The target is a general stress protein from Sphingomonadales, possibly a single domain of it.

Target sequence: MFMTDTEALKHKFWKALDDSPFVFLQQDSEPGTAVPMTAQLDKDANHAIWFFGRRSSALARGGAVTATFAGKGHEMFARFSGVLSEEPSRERLDQFWGKPVEAWYPQGKQDPELILLRMDLGQAEIWNSDLGFLDTARMLFGFDMLDEAKQEHTETML

Starting binder: MDFQDLMQFLQEMLSSMANPSDSFQDLRRQLQNMMDNGGTEEDLERFLDAFDRFKDQAFAANH

Modelled complex:
Amino acid sequence: MFMTDTEALKHKFWKALDDSPFVFLQQDSEPGTAVPMTAQLDKDANHAIWFFGRRSSALARGGAVTATFAGKGHEMFARFSGVLSEEPSRERLDQFWGKPVEAWYPQGKQDPELILLRMDLGQAEIWNSDLGFLDTARMLFGFDMLDEAKQEHTETML
Amino acid sequence: MDFQDLMQFLQEMLSSMANPSDSFQDLRRQLQNMMDNGGTEEDLERFLDAFDRFKDQAFAANH
């Protein structure tokens, strides 16, 4: 079965996020409060993103959130929404636990401040830039690098 | 994404943050200058490089 343009864009989004899993995450009830968060991903779970955090943080209260993403190489940008809640699965926590996270939680998995948060994904706006030779030449002259034939802005559900 | 769409996205992203650092304010000023006066590819490239350094610092400090 051939992949549609929307499916290809979603695939590219997940790949870009896996390559550089850094987003700014905002609680929608408190605009202007976005904080940097590192996404934990599972390729078999296309509707959720996870984050380690601290129970004392505002994010631990959960609720509606908005994430913004600027990918490596400046080829993809996204803004996407979801609902944040505590992940109840210990198995999921064990899956994502590893050396980078251990540095932030010296008491280990039993640290009372440790919480795994799940963002159940909703709508996304995804911008994909195709930076070919012709797009580069247009940038030198101050032309719009978003050529309609080469670039798409798609509103879609993740 | 045309040049104006990218600038608008970046402005909204920076505006969503509560970051008082001098480096963050420099980014906002640099972006505003490009939006007000037009930018070259070199201006955009300089901004995006500075933004990458800001991201590196922000994510290191919060993890």

Structures and outcomes here are computed rather than measured, with each change in binding reflecting how a prediction model rates that mutant's interface.

Q: The binder's L6 rests on target F77, A18 makes a backbone hydrogen bond with target G32, E41 has no lasting contact, and F59 nestles among target F22, V23, F24, P36 and M37. What follows from L6->F, A18->G, E41->S and F59->L?

A: A large predicted loss, so the starting binder remains the parent sequence. The mutant cannot be placed reliably. Leucine may underfill the space that F59 occupies, although any of the replacements could contribute.

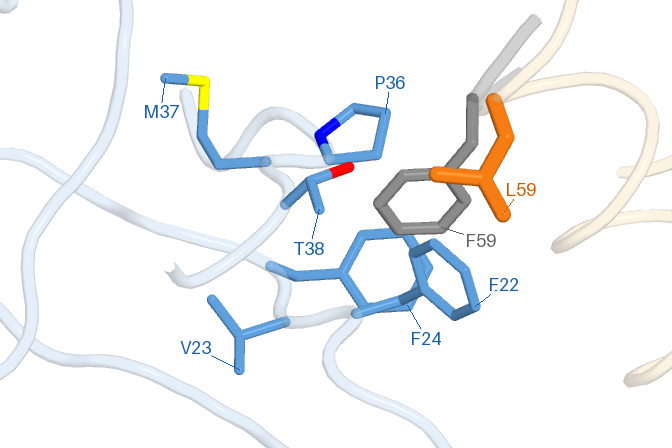
F59->L beside target F22, V23, F24, P36 and M37, with the old side chain gray, the new one orange and target residues blue. Dashes in these pictures mark polar contacts in a single prediction; the text follows the consensus of the predictions, so the two can differ.

Q: Binder D2 has no regular partner, L48 leans on target H74, and F59 fills its hydrophobic patch. How do D2->L, L48->Q and F59->I fare?

A: The mutant underperforms in silico, and its position is uncertain. Possibly polar glutamine and branched isoleucine are poor substitutes at these packing sites.

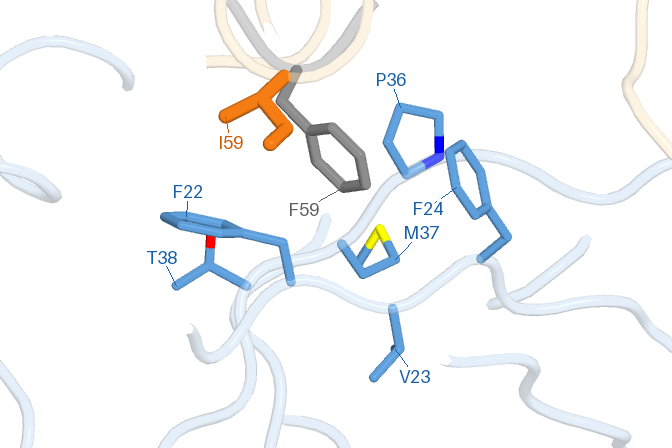
F59->I with target F22, V23, F24, P36 and M37.

Q: Binder F9, in helix 1, lies against target F77, A78, R79 and W127. S16 and A18 bond backbone to backbone with the target's G32–A34 loop, while D2 is free. What about D2->Y, F9->I, S16->W and A18->I?

A: They are predicted to be damaging. No dependable pose emerges, but losing the F9 ring or crowding the backbone pairing could be responsible.

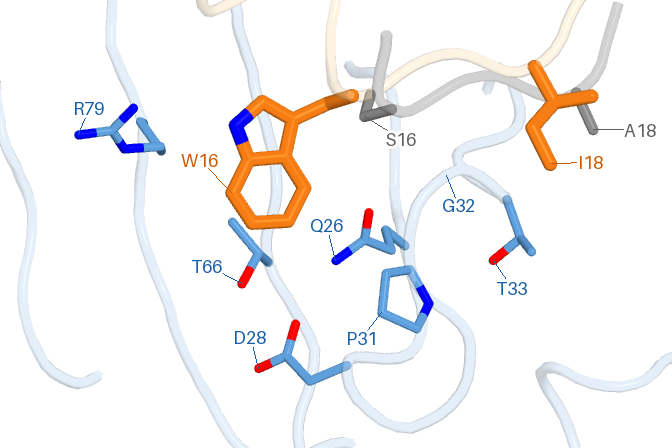
S16->W and A18->I near target Q26, P31, G32 and T33.

Q: The binder's M1 touches target W127, M17 touches target F24, and E41 is unengaged. What do M1->Y, M17->S and E41->W do?

A: This mutant is inferior by the score and has no convincing placement. Small, polar serine may give up useful cover over target F24.

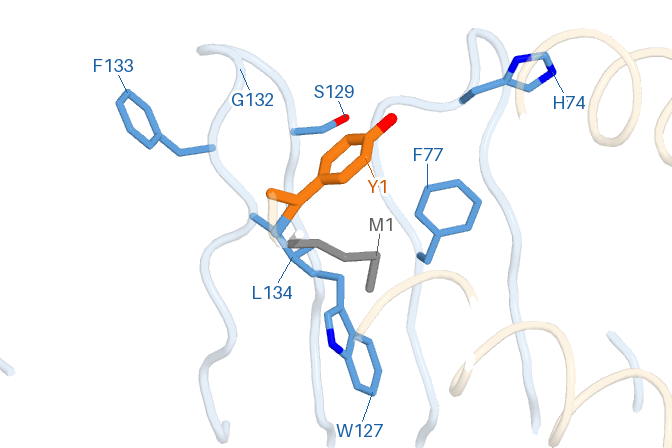
M1->Y near target F77, W127, F133 and L134.

Q: Binder M13 sits against target F24 and T68, A58 grazes target P36, and E41 has no partner. How does the model rate M13->I, E41->N and A58->G?

A: As a loss. I13 and G58 keep the same neighbors, and binder M17 and F51 even gain packing, so the contacts do not explain it. Glycine may destabilize helix 3.

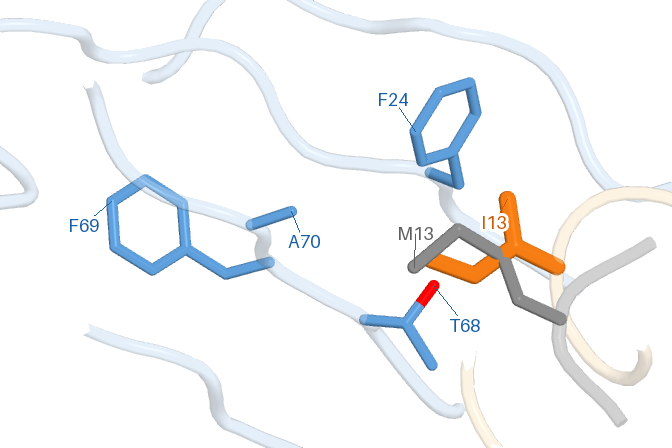
M13->I with target F24, T68, F69 and A70.

Q: Binder L6 meets target F77, M17 meets target F24, and D52 hydrogen-bonds to target H74. What comes of L6->I, M17->Q and D52->Y?

A: The combination underperforms in silico. I6 adds target F133 and Q17 stays on F24. Y52 spreads over target A70, G71 and H74, trading the H74 hydrogen bond for one to the G71 backbone. That trade, or the more polar residue 17, may outweigh the extra packing.

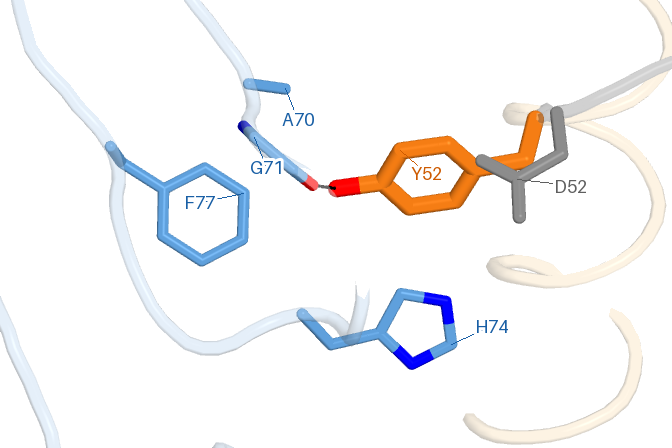
D52->Y with target A70, G71, H74 and F77.

Q: Neither D2 nor D5 of the binder holds a steady contact, and N62 rests on target P36. What is the effect of D2->K, D5->E and N62->H?

A: A predicted gain, and this mutant becomes the parent sequence. K2 brushes target D135, and E5 hydrogen-bonds to target T136. H62 keeps P36 and adds packing and a backbone hydrogen bond with target W104. Longer reach at both ends of the binder probably helps, though the credit cannot be divided.

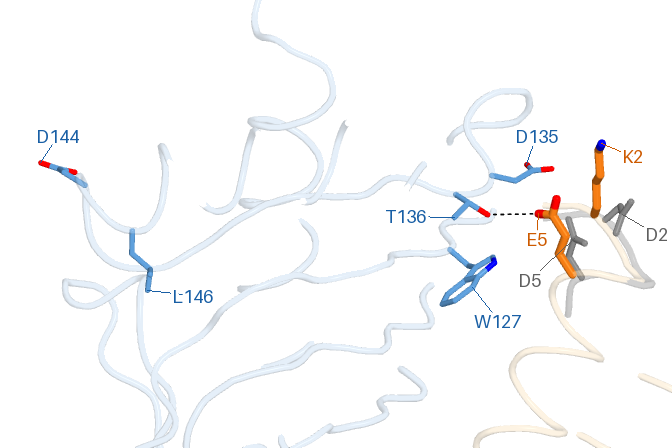
D2->K and D5->E near target W127, D135 and T136.

Q: Binder L6 touches target F77, and F9 spans target T68, F77, A78, R79 and W127. F59 occupies its patch, while H62 meets target P36 and W104. How do L6->I, F9->V, F59->M and H62->Q compare?

A: They are far inferior by the score. I6 moves to target L134, and V9 retains only W127. M59 picks up target T38 but loses V23 and F24, and Q62 loses W104. Broad rings seem hard to replace on these surfaces.

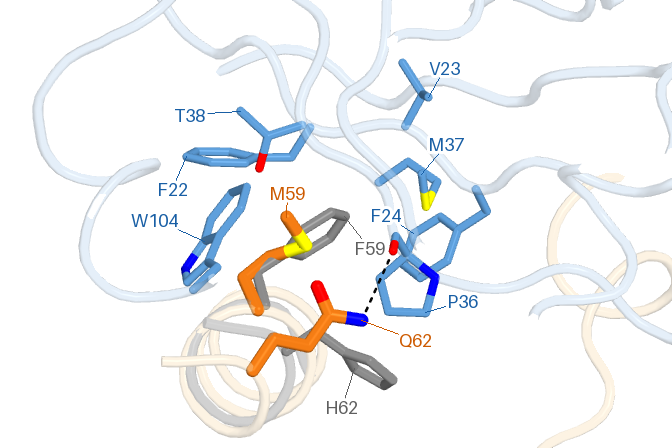
F59->M and H62->Q with target F22, F24, P36, M37, T38 and W104.

Q: Binder E5 hydrogen-bonds to target T136, E12 forms a salt bridge with target R79, and L48 lies on target H74 and F77. What happens with E5->D, E12->M and L48->I?

A: A large predicted loss. The binder shifts, D5 loses its bond, M12 merely rests on target T68 and R79, and I48 leaves F77. A new salt bridge from binder E45 to target R138 apparently cannot compensate. Side-chain length and charge both seem to matter.

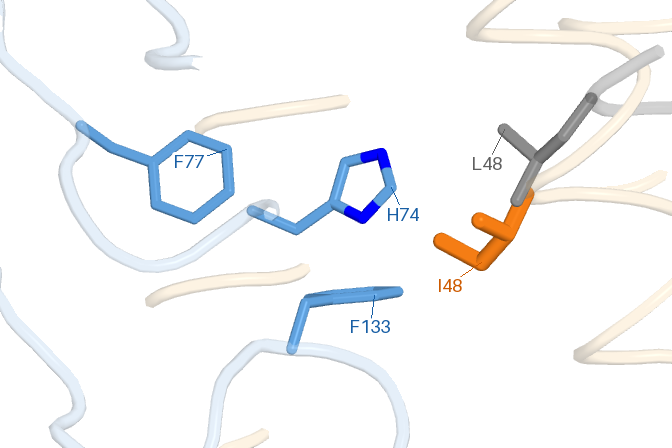
L48->I with target H74, F77 and F133.

Q: The binder's L6 lies on target F77, N19 and A50 have no stable contacts, and H63 packs and makes a backbone hydrogen bond with target W104. How do L6->I, N19->D, A50->K and H63->Q perform?

A: They are predicted to be advantageous and enter the parent sequence. I6 keeps F77, while D19 and K50 remain unengaged. Q63 gives up the backbone bond but stays against W104 and hydrogen-bonds to target T38. Binder E45 also bonds to target H74. These polar contacts may explain the gain. L6->I appeared in two losing mutants, so its own effect is unclear.

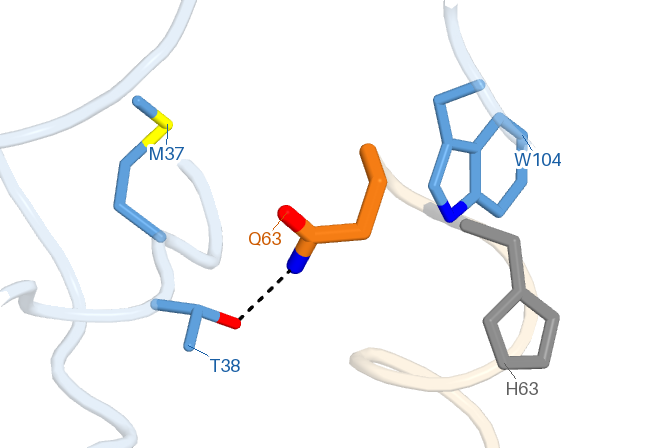
H63->Q with target M37, T38 and W104.

Q: Binder F9 covers the patch around target W127, and L48 meets target H74 and F77. K55 lies across target F24 and hydrogen-bonds to the target A70 backbone. What results from F9->L, L48->F and K55->M?

A: The mutant underperforms badly in silico. The pose moves, L9 loses target T68, and F48 exchanges F77 for target F133. M55 keeps F24 but has no amine for the hydrogen bond, and the bonds from binder E45 and Q63 also disappear. New hydrophobic contacts seem a poor exchange for those that position the helices.

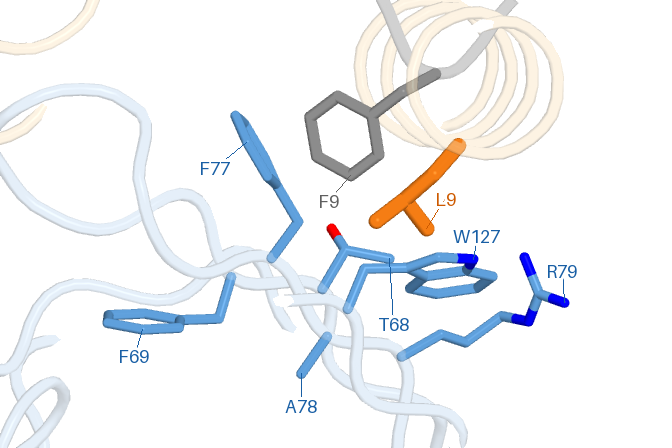
F9->L with target T68, F77, A78, R79 and W127.

Q: Binder M13 contacts target T68 and F69, D49 skims target H74, and Q63 meets target T38 and W104. Where do M13->Q, D49->L and Q63->E lead?

A: To a predicted loss. L49 settles on H74 and Q13 hydrogen-bonds to T68, but Q13 leaves F69. E63 swaps T38 for a backbone bond to W104, and binder F54 comes off target F24. Reduced hydrophobic packing is a plausible cause.

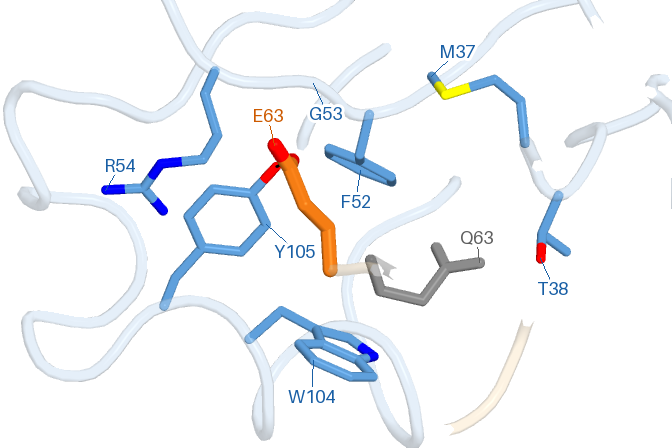
Q63->E near target M37, T38 and W104.

Q: Binder M17 rests on target F24, A58 on target P36, and F59 on both and their neighbors. What is predicted for M17->D, A58->R and F59->I?

A: Severe damage. The binder shifts, D17 loses contact, and R58 and I59 reach only target F22. The backbone bonds to target G32, T33 and A34 vanish. Two charges and a missing ring probably suit this nonpolar surface poorly.

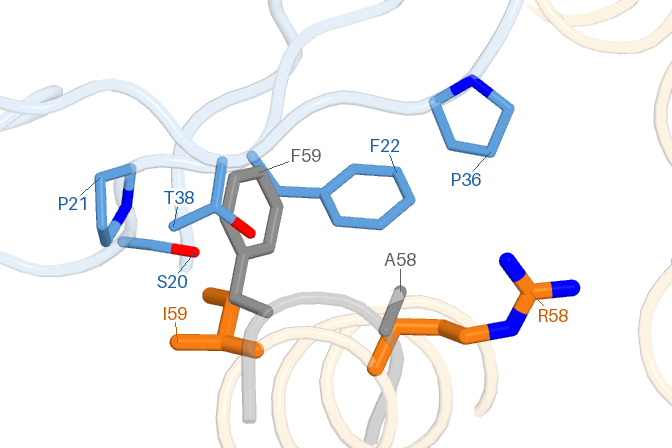
F59->I and A58->R near target F22, P36 and T38, with the old binder laid onto the new pose.

Q: Binder M1 now has no steady partner, L10 just reaches target F77, and E12 pairs with target R79. What about M1->K, L10->P and E12->H?

A: The mutant is far inferior by the score and cannot be positioned with confidence. Proline likely disrupts helix 1, and histidine lacks the negative charge that complements R79.

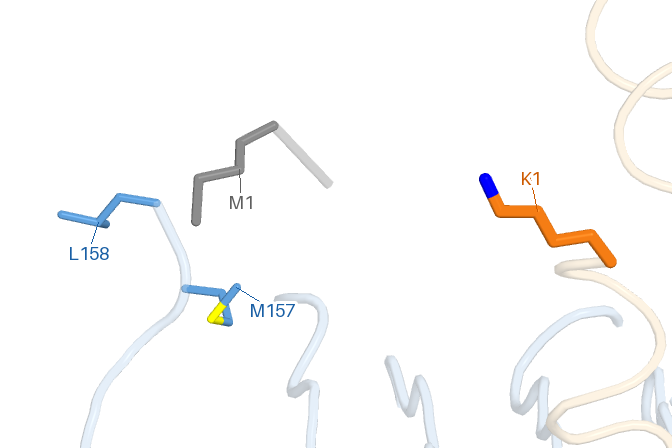
M1->K near target M157 and L158, with the mutant laid onto the earlier design's pose.

Q: Binder F51 lightly touches target F24 and A70, A58 sits on target P36, and A61 grazes target W104. How do F51->L, A58->V and A61->K fare?

A: The mutant outperforms in silico and becomes the parent sequence. V58 contacts both F24 and P36, and binder M17 gains target A34, while L51 and K61 remain marginal. Valine may fill a small nonpolar gap that neither glycine nor arginine suits, though it is never tested alone.

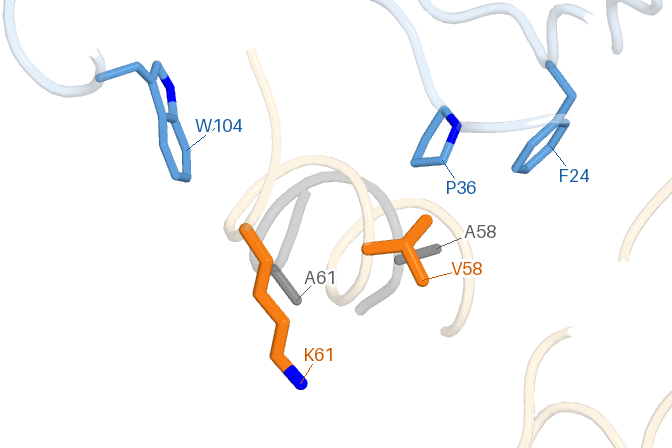
A58->V and A61->K with target F24, P36 and W104.

Q: Binder M17 lies on target F24 and A34, while P20 and Q25 have no lasting contacts. What follows from M17->Q, P20->D and Q25->R?

A: A predicted loss. D20 and R25 find no partners, and Q17 keeps only F24. Despite a few new contacts elsewhere, binder A18 loses its bond to target G32 and K55 slips off F24. Methionine may help seat this loop, since every polar replacement at 17 occurs in an inferior mutant.

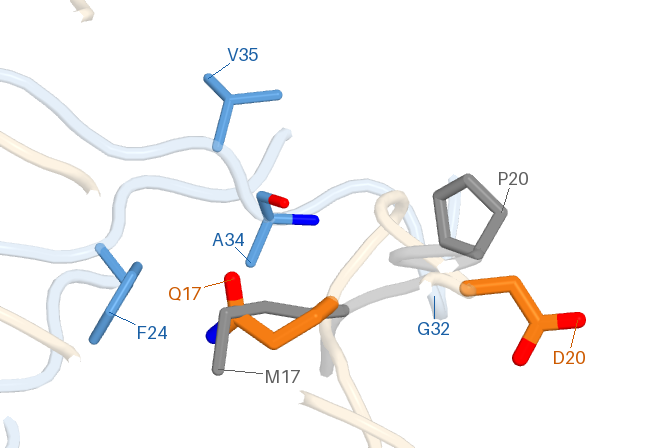
M17->Q and P20->D near target F24, G32, A34 and V35.

The best design is the parent sequence that gained F51->L, A58->V and A61->K. It also carries D2->K, D5->E, L6->I, N19->D, A50->K, N62->H and H63->Q, and it far outperforms the start in silico, with a confidently predicted interface.

Final binder: MKFQEIMQFLQEMLSSMADPSDSFQDLRRQLQNMMDNGGTEEDLERFLDKLDRFKDQVFAKHQ

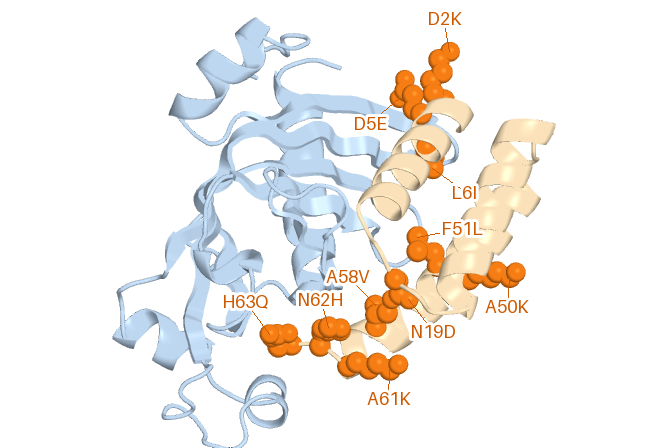
The final complex, with the target pale blue, the binder pale orange and side chains that differ from the start as orange spheres.

Although replacements are only tested in groups, the predictions favor phenylalanine at binder positions 9 and 59, covering the target's F77–R79/W127 and F22–F24/P36/M37 patches. Around target F24 they favor nonpolar M13, M17, F54 and V58, with I6 and L48 against target F77.

The favored polar contacts join binder E5 to target W127 and T136, E12 to R79, E45 and D52 to H74, and K55 to the A70 backbone. Binder S16 and A18 pair with the backbone of the target's G32–A34 loop, while H62 and Q63 rest on target P36 and W104, respectively.

The predictions argue against shrinking either key phenylalanine, removing the charge at 12 or 55, placing polar residues at 13 or 17, crowding the paired loop, and putting proline or glycine inside the contacting helices.